Researcher: A helical tyrosine, flanked by an arginine and a phenylalanine, marks the site on our target, a Tsi6 family immunity protein from Capnocytophaga. The binder is a nanobody, numbered sequentially along its chain.

Target: MYIPLERNLTRKYFRELLARAIELTEKEIEATPSLLIYKSILNQLYDINKRVVEEGRTFSNEEAHQRYTIGTIAIRYFDGYEGFEYADILTDISYGISKYSNIPES

Starting nanobody: QVQLQESGGGSVQPGGSLTLSCAASGYTDNIIKMGWFRQAPGKENEGVAAILTGIDLTTYADSVKGRFTISRDNAKDTVYLRMNSLKPEDTAIYYCASLTVDGTGGYGYDYWGQGTQVTVSS

Here is the predicted structure of the unmutated complex.
Amino acid sequence: MYIPLERNLTRKYFRELLARAIELTEKEIEATPSLLIYKSILNQLYDINKRVVEEGRTFSNEEAHQRYTIGTIAIRYFDGYEGFEYADILTDISYGISKYSNIPES
Amino acid sequence: QVQLQESGGGSVQPGGSLTLSCAASGYTDNIIKMGWFRQAPGKENEGVAAILTGIDLTTYADSVKGRFTISRDNAKDTVYLRMNSLKPEDTAIYYCASLTVDGTGGYGYDYWGQGTQVTVSS
Repeated sequence: MYIPLERNLTRKYFRELLARAIELTEKEIEATPSLLIYKSILNQLYDINKRVVEEGRTFSNEEAHQRYTIGTIAIRYFDGYEGFEYADILTDISYGISKYSNIPES
Repeated sequence: QVQLQESGGGSVQPGGSLTLSCAASGYTDNIIKMGWFRQAPGKENEGVAAILTGIDLTTYADSVKGRFTISRDNAKDTVYLRMNSLKPEDTAIYYCASLTVDGTGGYGYDYWGQGTQVTVSS
């Protein structure tokens, strides 16, 4: 069962959501390679993993939104009337970028 | 340009089933999601179900969860709405909609079908 990041604001849970988003996005690319938006999402997720998780780079909220657009993409394409869980996960990751270094591991 | 054509509407008794189809044609490679909406007499347009292209991630309105199933046939660019345990409250015109990756439009969709009537009555 999906739980919003806000309800379990830990570095471990952020990494779990990030891994799930990567997995889902990779599967979408395999199934629909012509939809370049999924490649854009995946490149951002890999960069988040590298910069935030592996390198421990800190981003202000403003810097995160300037570098990463996955939250905006989620709202534009996958949010709205339907409420896709995929959109919730991408939005949570976007929210967590600037918080990751300052929250508990678990 | 995308064209959408619904089919499968009709009249059934309460507890019955129907399956709606929506065939997409034209420039379909850029479709990122498809969905079903409905509008009952005197009510606002309501989202029913939606599906992402590719691995067919789905979402449903609370009012139809467990009764309706959206699915897709990748080979034919066709989306289905299987409606079970139909109630009089499900009576509406059902519309198919799609969103292209570069599109904008009402309720988050840029192309719409003309609608198909579903009537549930004894």

How does it sit?

Modeller: All structures and binding effects here are computed, so they may be mistaken. That tyrosine, target Y77, meets binder I32, K33 and L99. The binder's CDR2 loop reaches target K27, E28, F78, E82 and F84.

Researcher: In the first trial, what happens to binding with K33L, L99I and V101S?

Modeller: It likely drops sharply, with no reliable pose. In CDR1, K33 donates a hydrogen bond to the target's Y77 backbone and forms a salt bridge with its E82, and leucine's side chain can do neither. In CDR3, L99 rests against Y77 and V101 grazes it. Any of the three changes could be responsible.

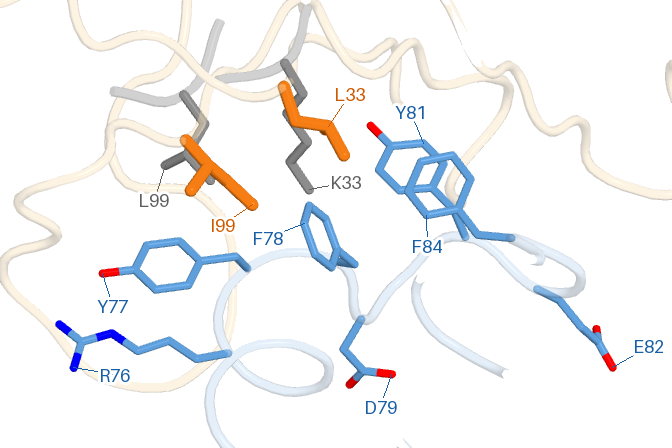
K33L and L99I near target Y77 and E82, with old side chains gray, new ones orange and target residues blue. Each close-up shows one of several predicted models, with close polar atoms joined by dashes; the discussion ignores those that don't recur across predictions.

Researcher: Could D29Q, N30F and T104Y give the binder a tighter hold?

Modeller: Yes, a tighter hold is predicted, and this becomes the current lead. In CDR1, Q29 keeps the backbone hydrogen bond to target S34, while F30 brushes S34 as well as the L35 that asparagine grazed. In CDR3, position 104 still only skims target R76, but the unchanged V101 now packs against L35. More nonpolar contact may help, though no single change can take the credit.

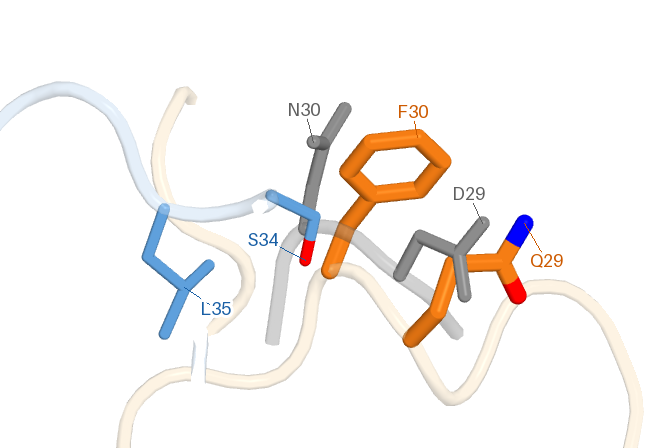
D29Q and N30F beside target S34 and L35.

Researcher: Does the variant with A50M, I51L and G54A outperform the current lead?

Modeller: No, it is predicted to underperform badly, without a dependable pose. All three lie in CDR2. A50 fits against target E82 and F84, I51 grazes F84, and G54 lies near E28, A31 and T32. Enlarging the two small residues could crowd the interface.

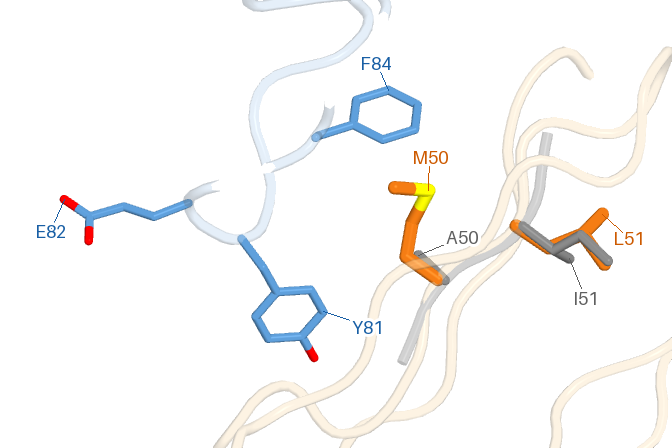
A50M and I51L near target Y81, E82 and F84.

Researcher: Does I55M bind more tightly than the current lead?

Modeller: No, less tightly in the prediction. I55 in CDR2 packs on target K27 and E28 and makes a backbone hydrogen bond to E28, whereas methionine merely brushes E28. Binder Y104 gains packing and a hydrogen bond at target R76, but V101 loses L35. Branched isoleucine seems to suit this helix surface better than a flexible chain.

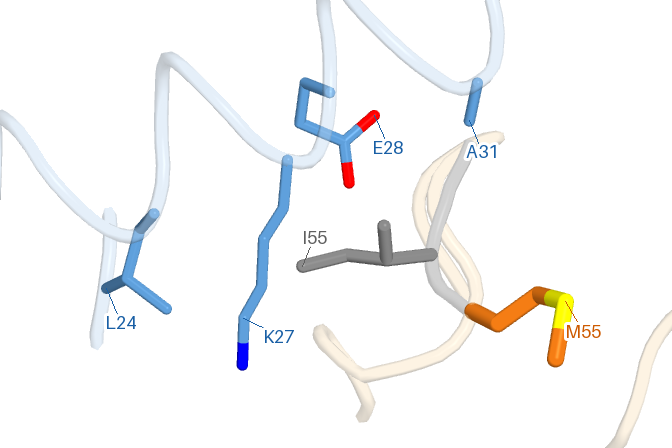
I55M beside target K27 and E28.

Researcher: What happens to binding with A50T?

Modeller: It likely falls steeply, and no credible pose emerges. Alanine's methyl group nestles against target E82 and F84, and threonine adds a branch and a hydroxyl. Together with the earlier methionine variant, this suggests little spare room.

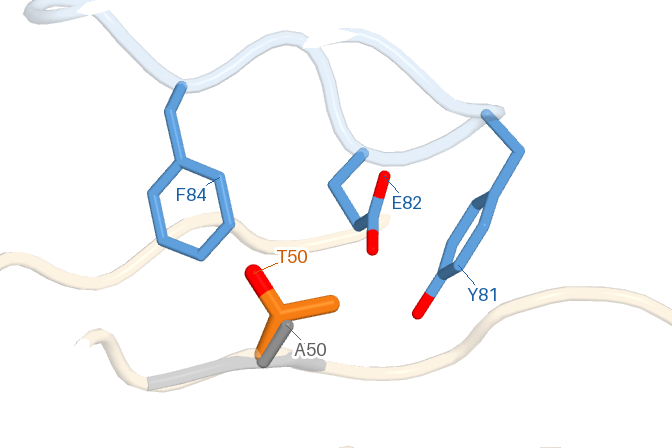
A50T, laid onto the earlier design's pose, near target E82 and F84.

Researcher: Could L52R tighten the hold?

Modeller: No, a much looser hold is expected, with no settled pose. L52 in CDR2 packs against target F78 and F84. Arginine would bring a long, charged side chain to these aromatic rings, probably a poor match in both shape and polarity.

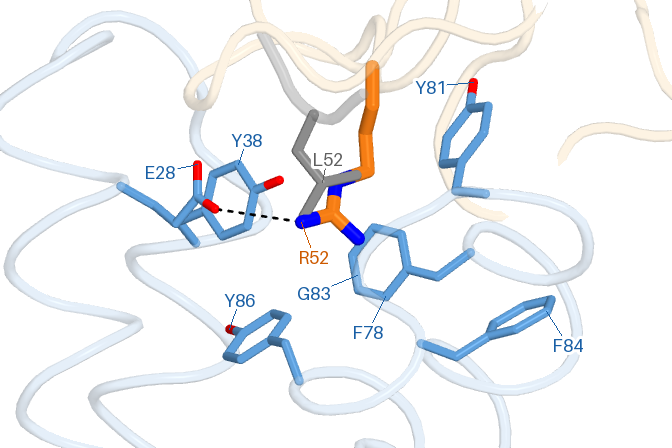
L52R near target F78 and F84.

Researcher: Do G54Y, V101S and D102N together outperform the current lead?

Modeller: No, they are predicted to underperform severely, and the pose is uncertain. V101 packs on target L35 and I37 and has a backbone hydrogen bond to Y77, so serine would shrink a nonpolar contact. Tyrosine adds a ring where G54 skirts target E28, A31 and T32, while D102 only grazes R76. Their effects cannot be separated.

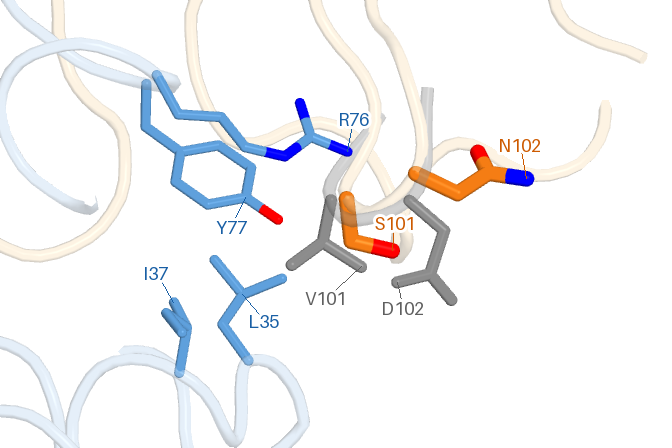
V101S and D102N, laid onto the earlier design's pose, near target L35, I37, R76 and Y77.

Researcher: Does the variant with F30G, I55V and Y104R bind more tightly?

Modeller: No, far less tightly by prediction, with no trustworthy pose. Glycine removes the ring near target S34 and L35, valine shortens the side chain lying on K27 and E28, and arginine puts a positive charge near target R76. Each is a plausible cost.

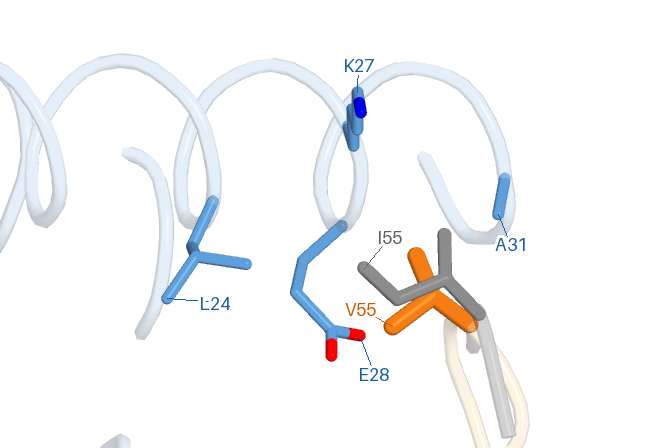
I55V beside target K27 and E28.

Researcher: What happens to binding with F30M, I31L and I32V in CDR1?

Modeller: It likely goes down a long way. M30 packs on target L35, which phenylalanine only brushed, and position 31 grazes L35 either way. I32 spans target L35, Y38, Y77 and F78, but valine keeps only Y77 and F78. Underfilling that hydrophobic cluster is my suspicion, though I32V is not isolated.

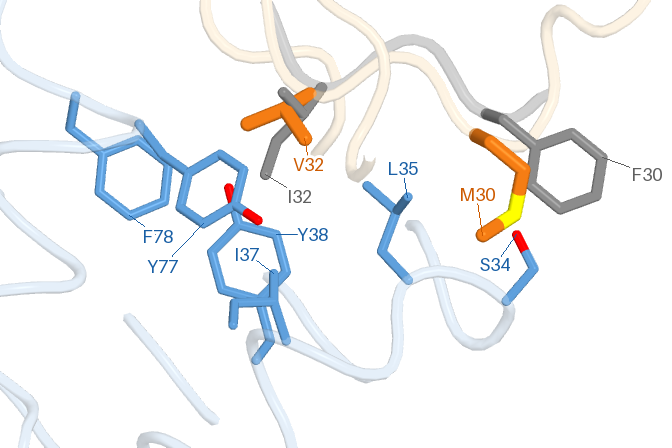
I32V and F30M among target L35, Y38, Y77 and F78.

Researcher: Could L52F give a tighter hold?

Modeller: No, the computed hold is far looser, and no convincing pose remains. Phenylalanine keeps the hydrophobic character that leucine offers target F78 and F84, but it is larger and flatter. Since arginine also fares poorly, leucine's size and shape appear to matter.

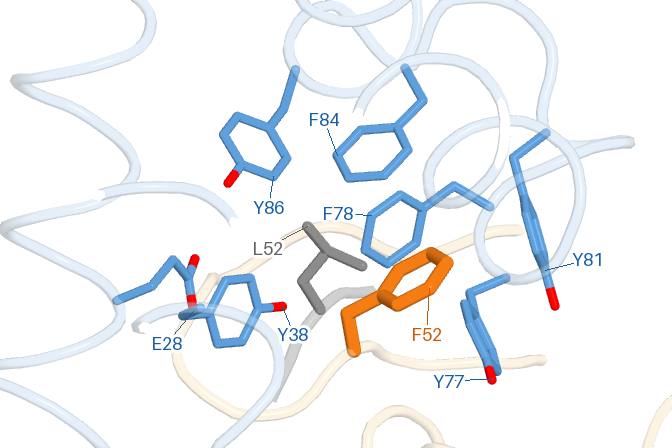
L52F near target F78 and F84.

Researcher: Does T53Y outperform the current lead?

Modeller: No, it is expected to underperform. T53 in CDR2 grazes target T32 and L35, and tyrosine makes similarly light contact with E28, T32 and Y38. Binder I32 loses its packing on Y38, and a backbone hydrogen bond to target Y77 passes from V101 to D102. The ring may disturb its neighbours while adding little itself.

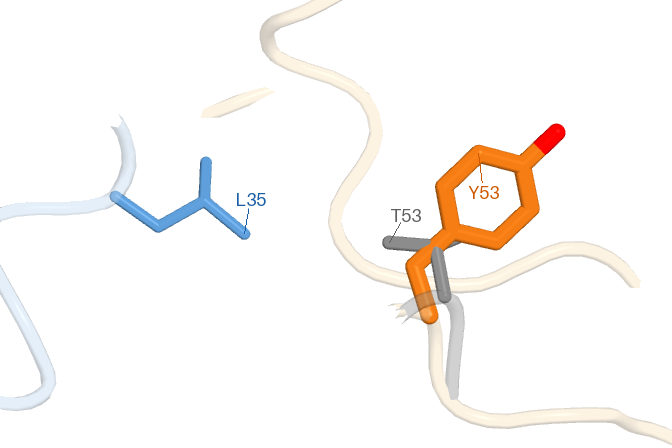
T53Y near target L35.

Researcher: Does G54I bind more tightly?

Modeller: No, much less tightly in the model, which finds no firm pose. G54 lies close to target E28, A31 and T32. The variants carrying alanine or tyrosine here also fare badly, albeit with other changes, so the loop may need glycine's small size or backbone freedom.

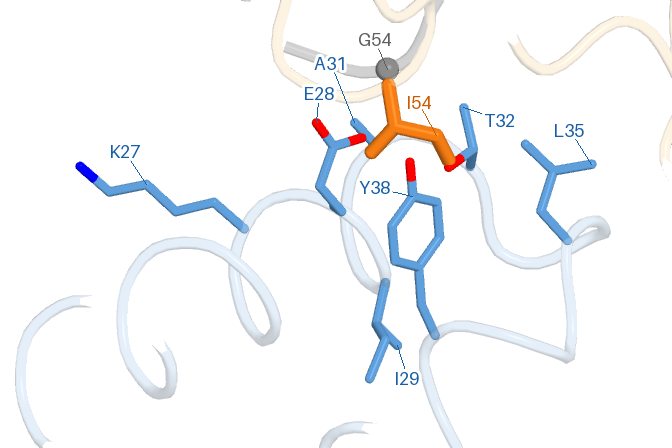
G54I, laid onto the earlier design's pose, near target E28, A31 and T32.

Researcher: What happens to binding with Q29K?

Modeller: It likely goes up, and this becomes the current lead. Lysine keeps glutamine's backbone hydrogen bond to target S34, and binder Y109 loses its packing on target E82. These contacts do not explain the gain. A positive charge might suit the site's acidic residues, but no new salt bridge appears.

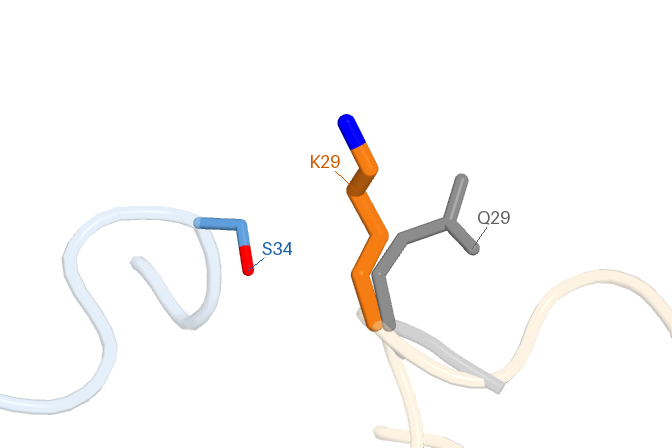
Q29K beside target S34.

Researcher: Could K29S tighten the hold?

Modeller: No, a looser hold is predicted. The backbone hydrogen bond to target S34 persists, and binder Y109 regains its packing on E82. Aspartate, glutamine, lysine and serine all keep that bond, so it cannot account for their differences.

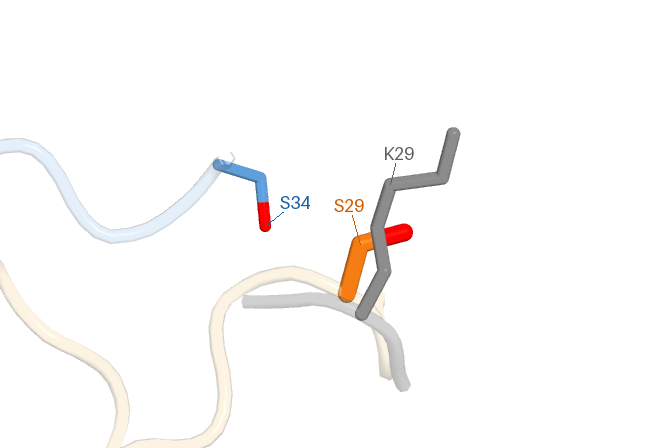
K29S beside target S34.

Researcher: Does K33M outperform the current lead?

Modeller: No, it is predicted to underperform by a wide margin, with no reliable pose. Methionine has similar reach but lacks the amino group that bonds to the target's Y77 backbone. The earlier leucine variant lacks it too, which points to a need for a hydrogen bond donor.

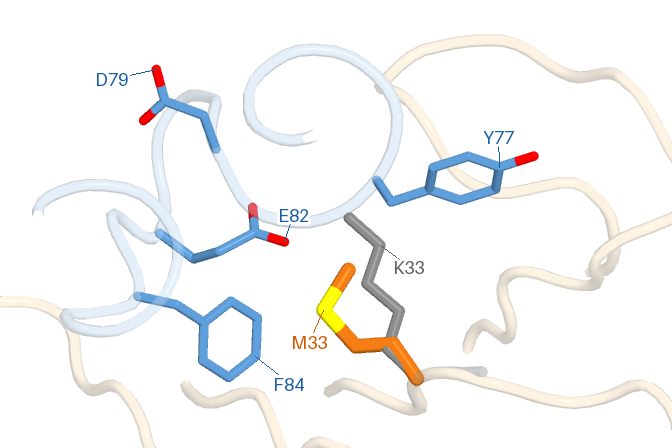
K33M, laid onto the earlier design's pose, near target Y77 and E82.

Researcher: Does T58S bind more tightly?

Modeller: No, far less tightly according to the prediction. Both residues only graze target F84 from CDR2. Binder T59 loses its hydrogen bond to the target's G83 backbone, while G54 gains a backbone bond to E28 and Y109 packs on E82. Threonine's branch may help position its neighbour, but the contacts hardly explain so large a drop.

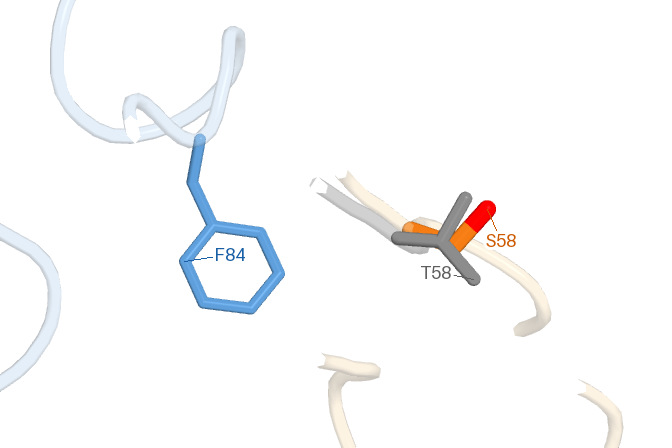
T58S beside target F84.

Researcher: What happens to binding with F30N, L57F and Y107G?

Modeller: It likely declines steeply. F57 in CDR2 packs on target L24, F84 and Y86, which leucine only brushes, and binder G106 gains a backbone hydrogen bond with R76. However, position 30 gives up its packing on target S34, and binder V101 loses I37. Glycine at 107 in CDR3 trades tyrosine's packing on target Y81 for scattered light contacts, and framework F37 loses Y81 too. Those losses may outweigh the gains.

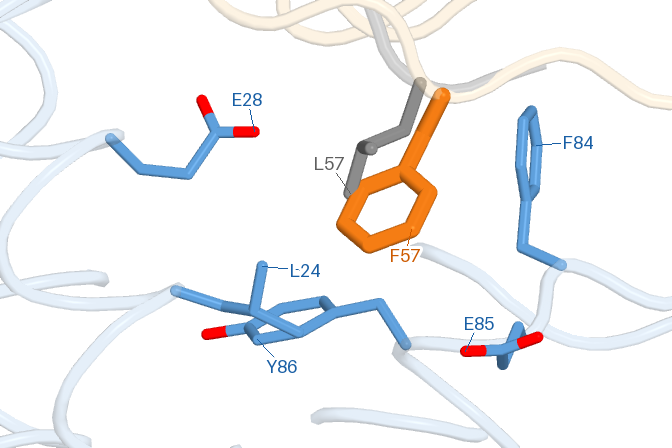
L57F near target L24, F84 and Y86.

Researcher: Which design comes out best overall?

Modeller: The one carrying D29K, N30F and T104Y. Its predicted binding is far better than the starting design's, with moderate confidence in the interface.

Final nanobody: QVQLQESGGGSVQPGGSLTLSCAASGYTKFIIKMGWFRQAPGKENEGVAAILTGIDLTTYADSVKGRFTISRDNAKDTVYLRMNSLKPEDTAIYYCASLTVDGYGGYGYDYWGQGTQVTVSS

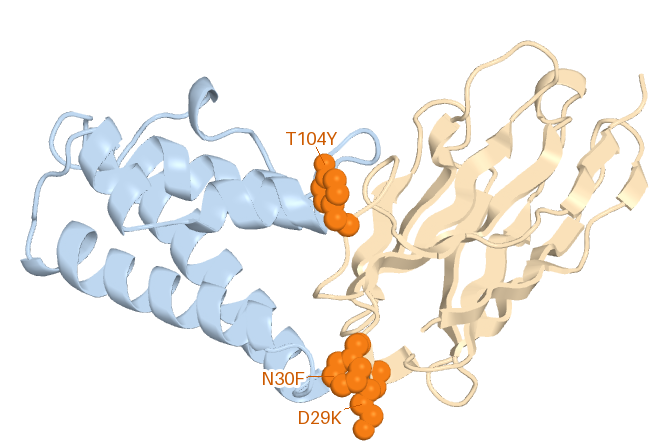
The final complex, with the target pale blue, the binder pale orange and side chains that differ from the start as orange spheres.

Researcher: What does this target want from a binder?

Modeller: The predictions favor closely fitted nonpolar side chains. On the binder, that means isoleucine at 32 against target L35, Y38, Y77 and F78, leucine at 52 against F78 and F84, and isoleucine at 55 along K27 and E28. Binder L99 and V101 cover target Y77, while the rings of F37 and Y107 meet Y81. Support for several of these comes only from combined changes.

They also favor lysine at binder position 33 to bond with the target's Y77 backbone, threonines at 58 and 59 by the loop from E82 to F84, and lysine at 29 over glutamine or serine. F30 and Y104 belong to a combination predicted to help. They argue against enlarging binder A50, T53 or G54, putting a bulkier or charged residue at 52, and making position 33 nonpolar.